The starting design is an 86-residue minibinder that lays two helices against an HTH marR-type domain-containing protein from Streptococcus.

Target: MFEEWLAMHQKHEQIKMKLENFFLKQGVNLNTYTVCYILKDQPNLELRVTELSQKLGLSTSATSRLATKMEAETGFVRREICEEDNRALYIVLTAEGKQFLEEGELKVHELLAHQDL

Starting design: PPPPSGPPTPAQRARRRFRRRRLREYDDKAAYFEERYGDELLGPLDALYDQLMAADIDSEEFDSLLDELYEELEYLLEEEERRRAA

Backbone model:
């Protein structure tokens, strides 16, 4: 029970550190890649900020701040406003974000393949 | 009669545009706060933010929640700027 949870947690932290180090060398953080990765599989490459937060495991407010920083610093996403409905906020993957994913896809796959997932 | 199903009126579109601009500005300020001071002090605002995201953008509740978020964030900014100046 708790021992199994602890083992899972320790393995998670080890793999997370390797991914973070890989992305640090690229000048970005892991959350930037993760947001782009989640959005690439969505219809119209977009999600409501509430849906994105559930997939990231972050609060909605933290997710909105992350998207705000990504938009300003990388251009990999944009915050979309639709005047035609009463929904609040969408996060949309840009062409730049897609290119970023494509450049990292093979190396991330290889790194994870060596982790006994 | 059934509820209106047509596009929003010009007045509704203008109100939504204004409220969404206020939300975007709030998120910009919150991101600025996090960059300078970290996110620990922002945690208590999560519940209000969730209520804001669940509120209809056309409602009075949306404006009230956004006003409260602004007030709390501006208070936090003033306090942290004061601490840094001391």
């Amino acid at each position: 029970m708790f021992e199994e949870w602890l083992a899972m947690h320790q393995k998670h932290e080890q793999i997370k550190m390797k991914l973070e180090n890989f992305f640090l060398k690229q000048g970005v953080n892991l959350n930037t890649y993760t947001v782009c990765y989640i959005l690439k599989d969505q219809p119209n490459l977009e999600l409501r900020v509430t849906e994105l937060s559930q997939k990231l495991g972050l609060s909605t407010s933290a997710t909105s701040r992350l998207a705000t920083k990504m938009e300003a610093e990388t251009g990999f996403v944009r915050r979309e406003i639709c005047e035609e409905d009463n929904r609040a906020l969408y996060i949309v993957l840009t062409a730049e974000g897609k290119q970023f994913l494509e450049e990292g896809e093979l190396k991330v796959h290889e790194l994870l393949a060596h982790q006994d997932l | 009669p059934p509820p209106p199903s047509g596009p929003p009126t010009p007045a509704q579109r203008a109100r939504r545009r204004f409220r969404r601009r206020r939300l975007r500005e709030y998120d910009d300020k919150a991101a600025y706060f996090e960059e300078r001071y970290g996110d620990e002090l922002l945690g208590p605002l999560d519940a209000l933010y969730d209520q804001l995201m669940a509120a209809d953008i056309d409602s009075e509740e949306f404006d009230s929640l956004l006003d409260e978020l602004y007030e709390e964030l501006e208070y936090l900014l003033e306090e942290e700027e004061r601490r840094r100046a001391a």

The binder's first helix runs from the target's loop at E80 to L89, which it meets with arginines, past the strand residue R79 and onto the helix bearing S64 and R65. Its second helix sets Y49 and M53 around target T60. Every structure and outcome here comes from prediction, and none from a binding experiment. Each trial is compared with the parent, the best design up to that point.

The first trial changes D to L at position 27 and L to M at 42, and is predicted to bind much more weakly. In the parent, binder D27 hydrogen-bonds to target S64 and binder L42 rests against target R65. The variant has no reliable placement, so neither mutation can be singled out.

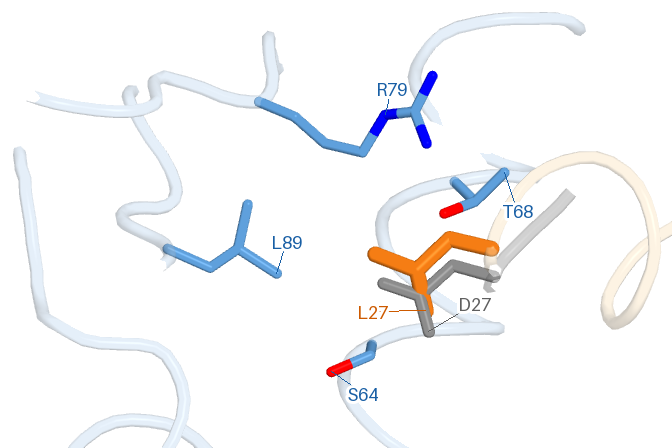
D to L at position 27 near target S64 and T68, with the old side chain gray, the new one orange and target residues blue. Here and below, any dashes link polar atoms that lie close in one sampled model; the text goes by what most predictions agree on, which may be fewer bonds.

With R to E at position 13 and D to S at 46, predicted binding is far weaker. Binder R13 only grazes target E83 and E84, but a glutamate brings like charge toward them. The shorter serine loses the hydrogen bond to target S61, and the whole binder shifts.

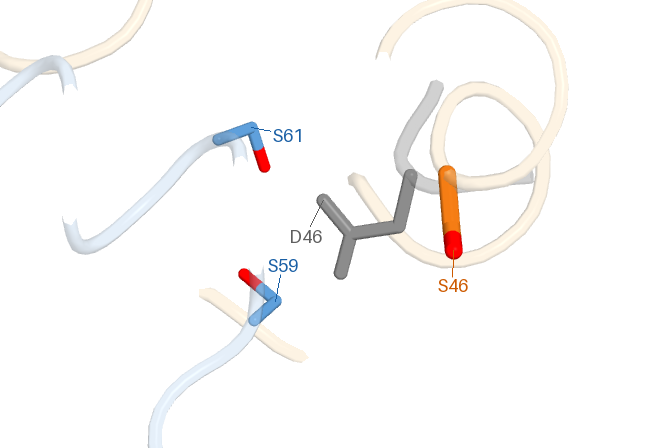
D to S at position 46, with target S59 and S61.

Next come R to Y at position 24, D to H at 46, Y to T at 49 and I to G at 57, together predicted to bind much more weakly. The replaced residues contact target E71, R79, N86 and the patch around S61. With no trustworthy model of the complex, the cause stays open.

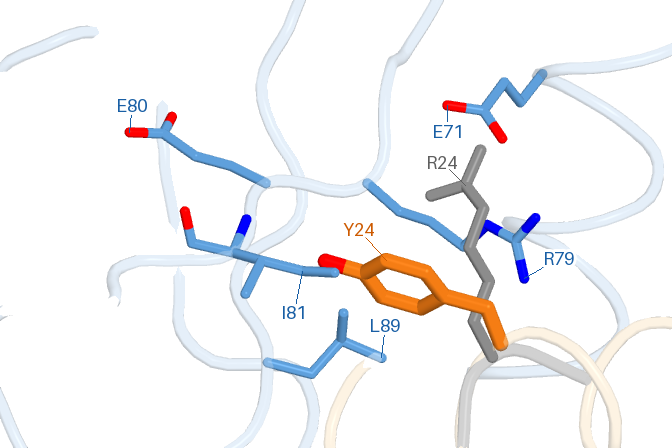
R to Y at position 24, overlaid on the parent's pose, with target E71, R79 and I81.

Changing D to E at position 27 and M to F at 53 gives far weaker predicted binding. The longer acid keeps its bond to target S64 and adds a salt bridge to R79, while the phenylalanine trades target A88 for L89. Binder D50 loses its bond to target T60, but the contacts hardly explain so large a drop.

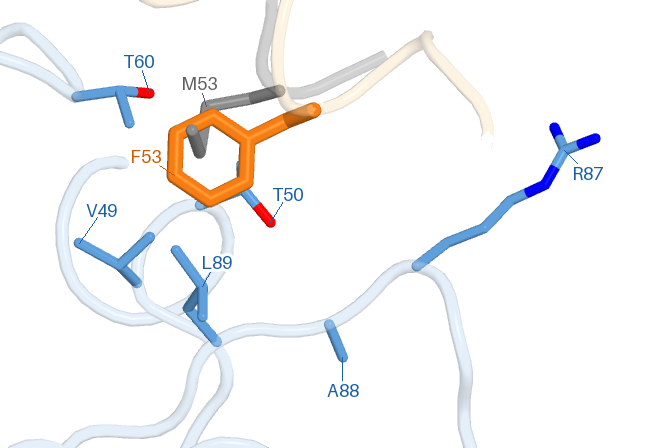
M to F at position 53, with target V49, T50, T60, A88 and L89.

A variant with R to K at position 17 and A to Q at 30 is predicted to bind more weakly. The glutamine adds hydrogen bonds to target S61 and R65, but the lysine drops the salt bridge to target E83. Charge alone may not replace arginine's reach.

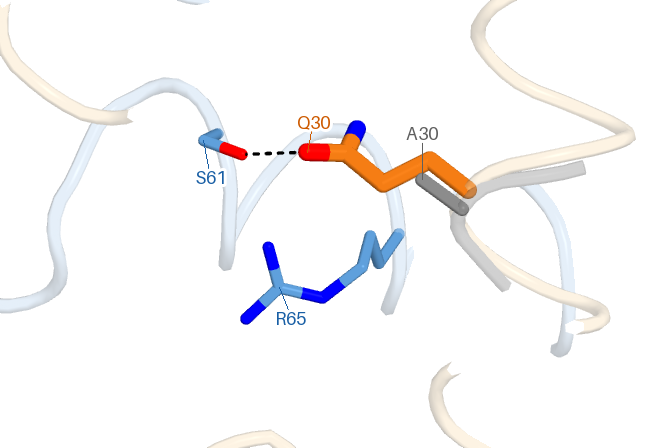
A to Q at position 30, with target S61 and R65.

Combining P to H at position 8, R to Y at 17, R to E at 24 and D to H at 46 greatly weakens predicted binding. The parent's two arginines form salt bridges with target E83 and E71, which neither replacement could make. The variant's position is too uncertain to say more.

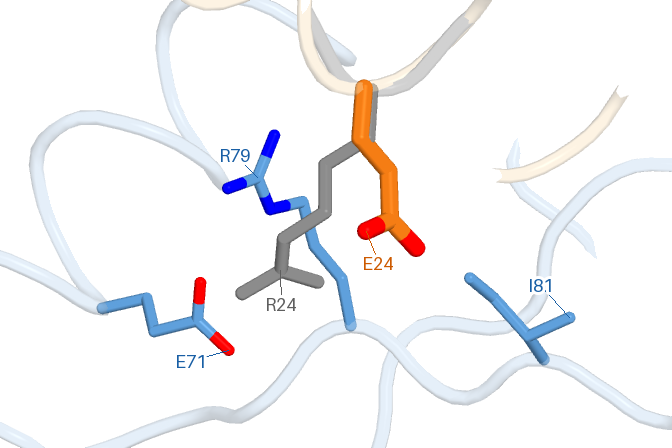
R to E at position 24, overlaid on the parent's pose, with target E71 and R79.

The next trial makes R to Y at position 16, R to Q at 17, R to K at 20 and E to R at 34, and is expected to bind far more weakly. No dependable complex emerges. Three arginines that hold the target's loop go at once, and position 34 now offers positive charge to target R65 and K69.

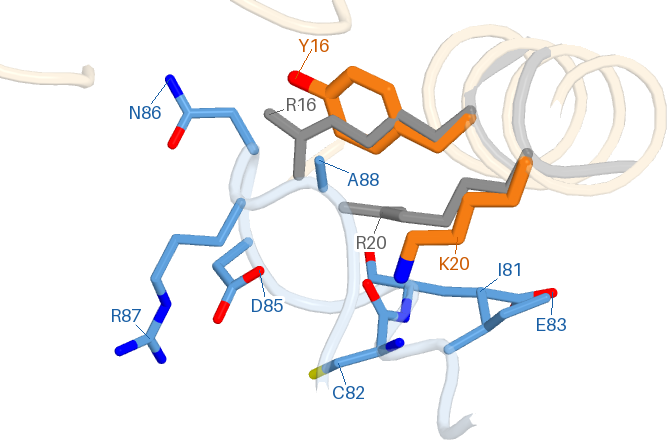
R to K at position 20 and R to Y at 16, overlaid on the parent's pose, with target I81 to E83 and D85 to A88.

R to V at position 17 with E to N at 34 is predicted to bind much more weakly. The binder cannot be placed reliably, plausibly because neutral residues remove salt bridges at both ends of the interface, to target E83 and to R65 and K69.

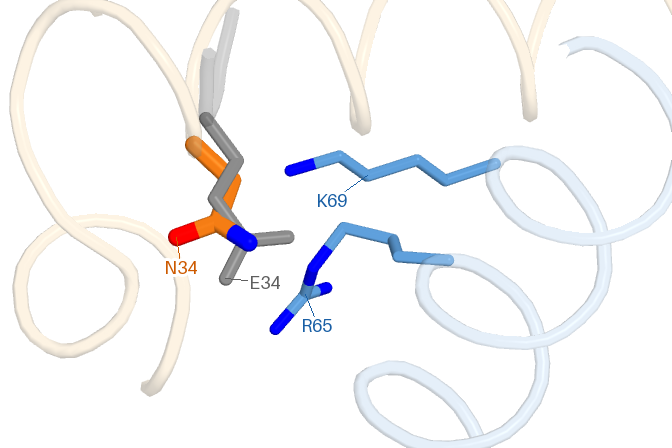
E to N at position 34, with target R65 and K69.

For R to L at position 13, R to F at 17, D to G at 27 and E to D at 34, the prediction is much weaker binding. Aspartate keeps the charge facing target R65 with less reach, two arginines near target E83 disappear, and glycine tends to loosen a helix. Without a credible placement, these remain possible causes only.

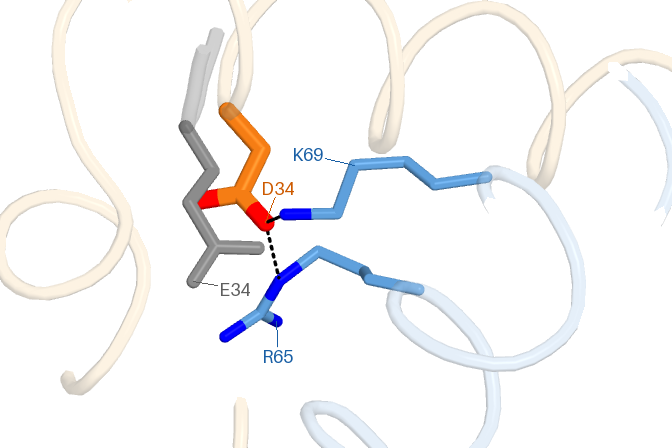
E to D at position 34, with target R65 and K69.

With R to F at position 24 and D to N at 56, the design is predicted to bind more tightly. Binder R24 pairs with target E71 but sits close to the like-charged R79. The phenylalanine instead lies against target R79, I81 and L89, and a backbone hydrogen bond to R79 appears. Binder N56 still touches target N86, without the former hydrogen bond. Removing repulsion and covering a nonpolar patch probably explains the gain, though the mutations are not tested apart. Both carry forward into the new parent.

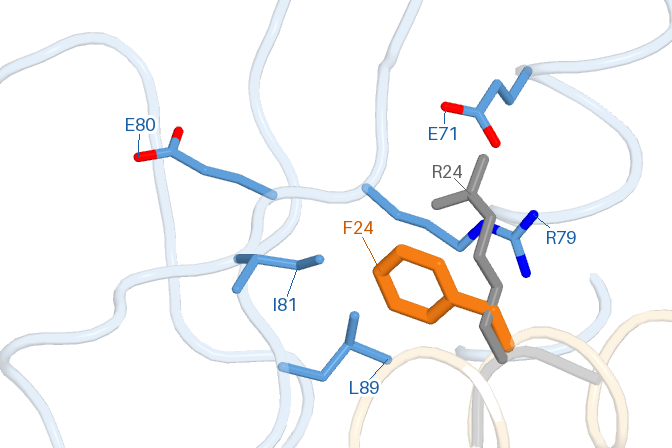
R to F at position 24, with target E71, R79, I81 and L89.

On that parent, R to I at position 20, L to F at 23, Y to H at 49 and A to Q at 54 make predicted binding far weaker. The isoleucine still touches target I81 and the phenylalanine reaches L89, while the glutamine only brushes T50. The histidine loses target S64, and binder F24 loses its backbone bond, which may outweigh the added contact.

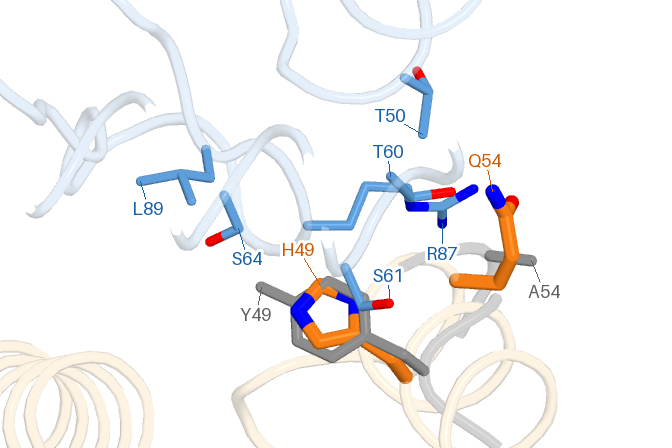
Y to H at position 49 and A to Q at 54, with target T50, T60, S61 and S64.

The set F to Y at position 24, Y to L at 49, D to S at 58 and F to L at 62 is predicted to bind much more weakly. Its placement is unresolved. A hydroxyl may fit poorly near target I81 and L89, and leucine cannot make the tyrosine's hydrogen bond to target S64.

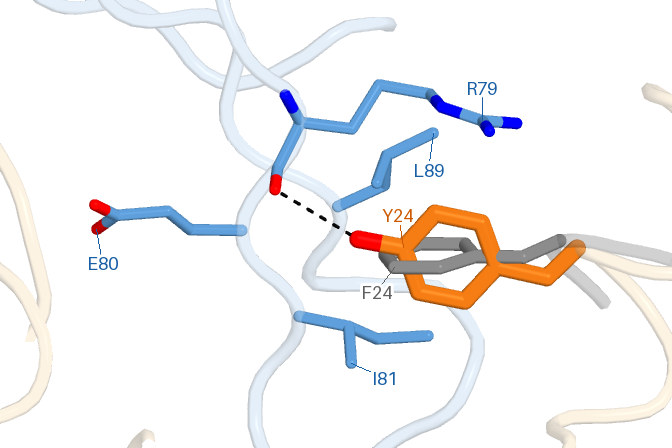
F to Y at position 24, with target R79, I81 and L89.

Changing S to G at position 5, D to L at 27, A to V at 31 and D to A at 39 yields a design predicted to bind more tightly. Binder L27 exchanges a hydrogen bond to target S64 for close contact with S64 and T68. Binder V31 settles against target R65 and T68, which alanine only skimmed. Positions 5 and 39 make little or no contact, so a snugger nonpolar fit around target T68 is the likely reason. All four join the parent. The same leucine appeared in the first trial, so its partners or background evidently matter.

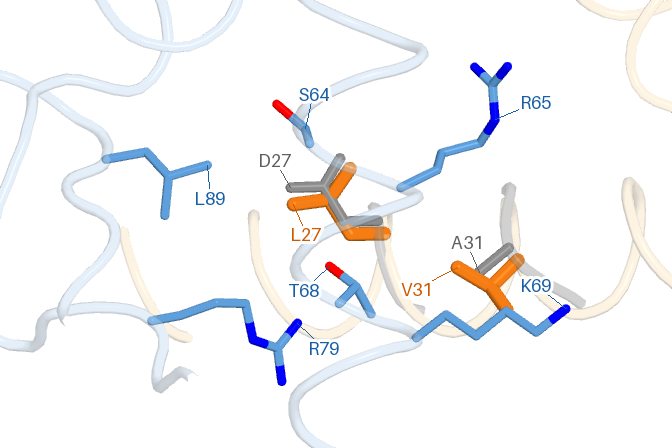
D to L at position 27 and A to V at 31, with target S64, R65 and T68.

Then E to H at position 34, Y to H at 49, M to G at 53 and N to D at 56 sharply weaken predicted binding. The salt bridge to target R65 goes, binder H49 keeps only target S61, and glycine vacates the patch of target V49, T60 and A88. A restored hydrogen bond to target N86 apparently cannot compensate.

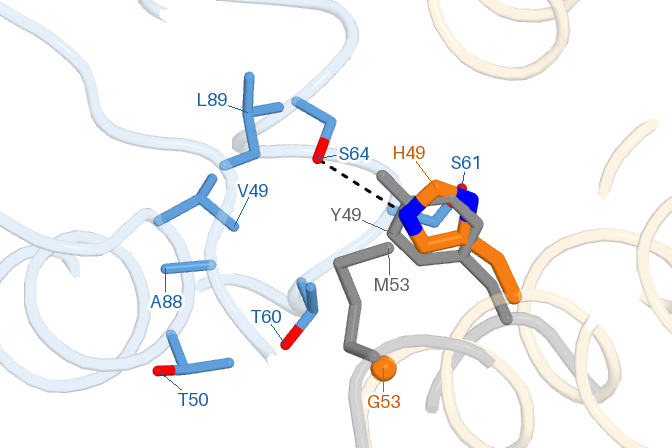
Y to H at position 49 and M to G at 53, with target V49, T60, S61, S64 and A88.

L to D at position 27, V to Y at 31, E to W at 35 and D to S at 46 are together predicted to bind more weakly. The tyrosine gains a hydrogen bond to target E73. However, the aspartate makes only faint contact, the tryptophan forfeits a salt bridge to target K69, and the serine loses the bond to target S61.

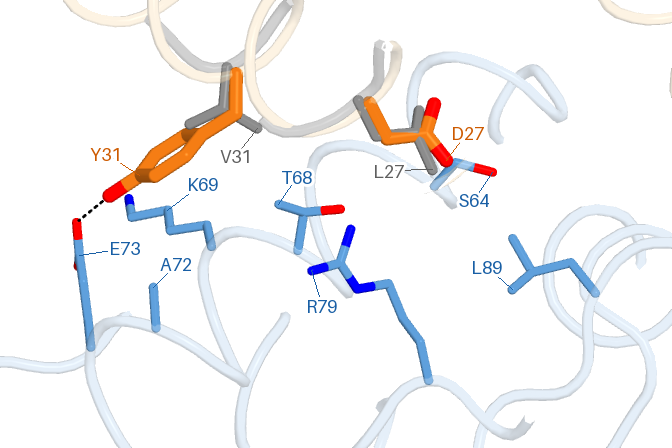
V to Y at position 31 and L to D at 27, with target S64, T68, K69 and E73.

With P to S at position 3, R to Q at 16, L to Y at 23 and V to E at 31, expected binding is far weaker. In the parent, binder R16 bonds to the backbone of target E83 and E84, binder L23 touches target A88, and binder V31 covers target T68. The variant finds no convincing arrangement, leaving the responsible mutation unknown.

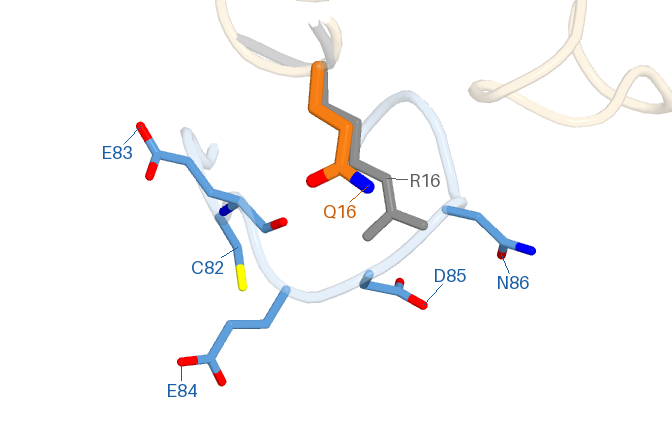
R to Q at position 16, overlaid on the parent's pose, with target C82 to N86.

A design carrying R to I at position 13, R to A at 17, R to M at 20 and A to G at 55 is predicted to bind much more weakly. Positions 13 and 17 release target E83. Methionine still touches target I81 but cannot make arginine's hydrogen bonds to the backbone of C82, D85 and R87. The binder shifts, suggesting that these arginines hold it in register.

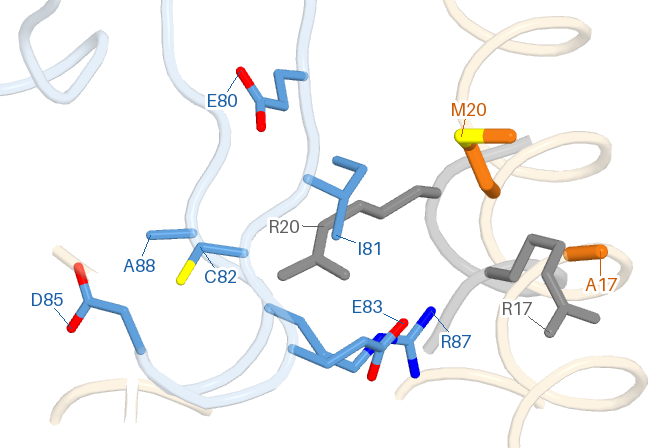
R to M at position 20 and R to A at 17, with target I81, C82, E83, D85 and R87.

R to T at position 13, F to A at 24, L to F at 27 and E to Q at 35 bring a large fall in predicted binding. Alanine uncovers target I81 and L89. Binder F27 reaches L89 but leaves T68, so it seems a poor substitute for the missing ring. Positions 13 and 35 also loosen from target E83 and K69.

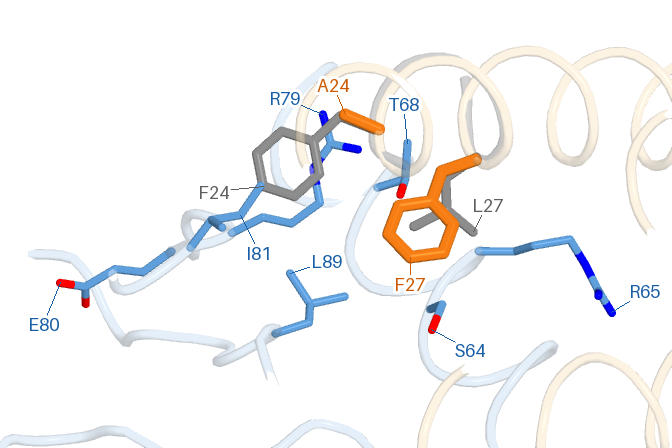
L to F at position 27 and F to A at 24, with target S64, T68, R79, I81 and L89.

The combination of L to E at position 27, V to E at 31, E to Y at 72 and R to A at 82 is predicted to bind more weakly. Binder E27 bonds to target S64 and R79 but gives up T68, and binder E31 comes near the like-charged target E73. The other two positions make no lasting contact, so the acids are the likelier cause.

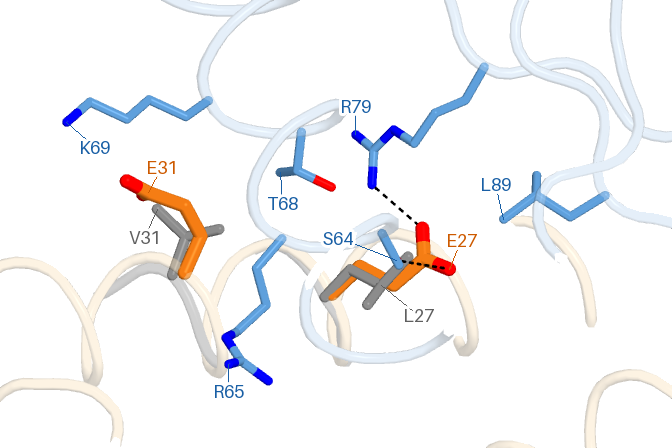
L to E at position 27 and V to E at 31, with target S64, T68, K69 and R79.

The best design overall carries G5, F24, L27, V31, A39 and N56. It has a confidently modelled interface and is predicted to bind far more tightly than the start.

Final design: PPPPGGPPTPAQRARRRFRRRRLFEYLDKAVYFEERYGAELLGPLDALYDQLMAANIDSEEFDSLLDELYEELEYLLEEEERRRAA

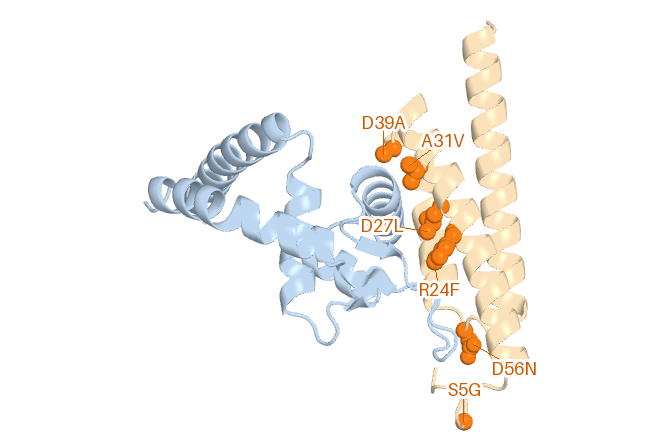
The final complex, with the target pale blue, the binder pale orange and side chains that differ from the start as orange spheres.

Although every trial changes several residues, the predictions favor a nonpolar center with polar anchors on either side. In the center, they favor phenylalanine at binder position 24 against target R79, I81 and L89, with leucine at 27 and valine at 31 around target T68. On one side, binder arginines at 16, 17 and 20 engage target E83 and the loop's backbone. On the other, binder acids at 34 and 35 meet target R65 and K69. The second helix does best with D46 bonding to target S61, Y49 spanning target T60 to S64, and M53 against target V49 and A88.

The predictions argue against replacing those loop-facing arginines, shrinking positions 24, 49 or 53, or returning acids to the center. Extra hydrogen bonds and salt bridges do not ensure tighter predicted binding, and on this target a close nonpolar fit between the anchors appears to be worth more.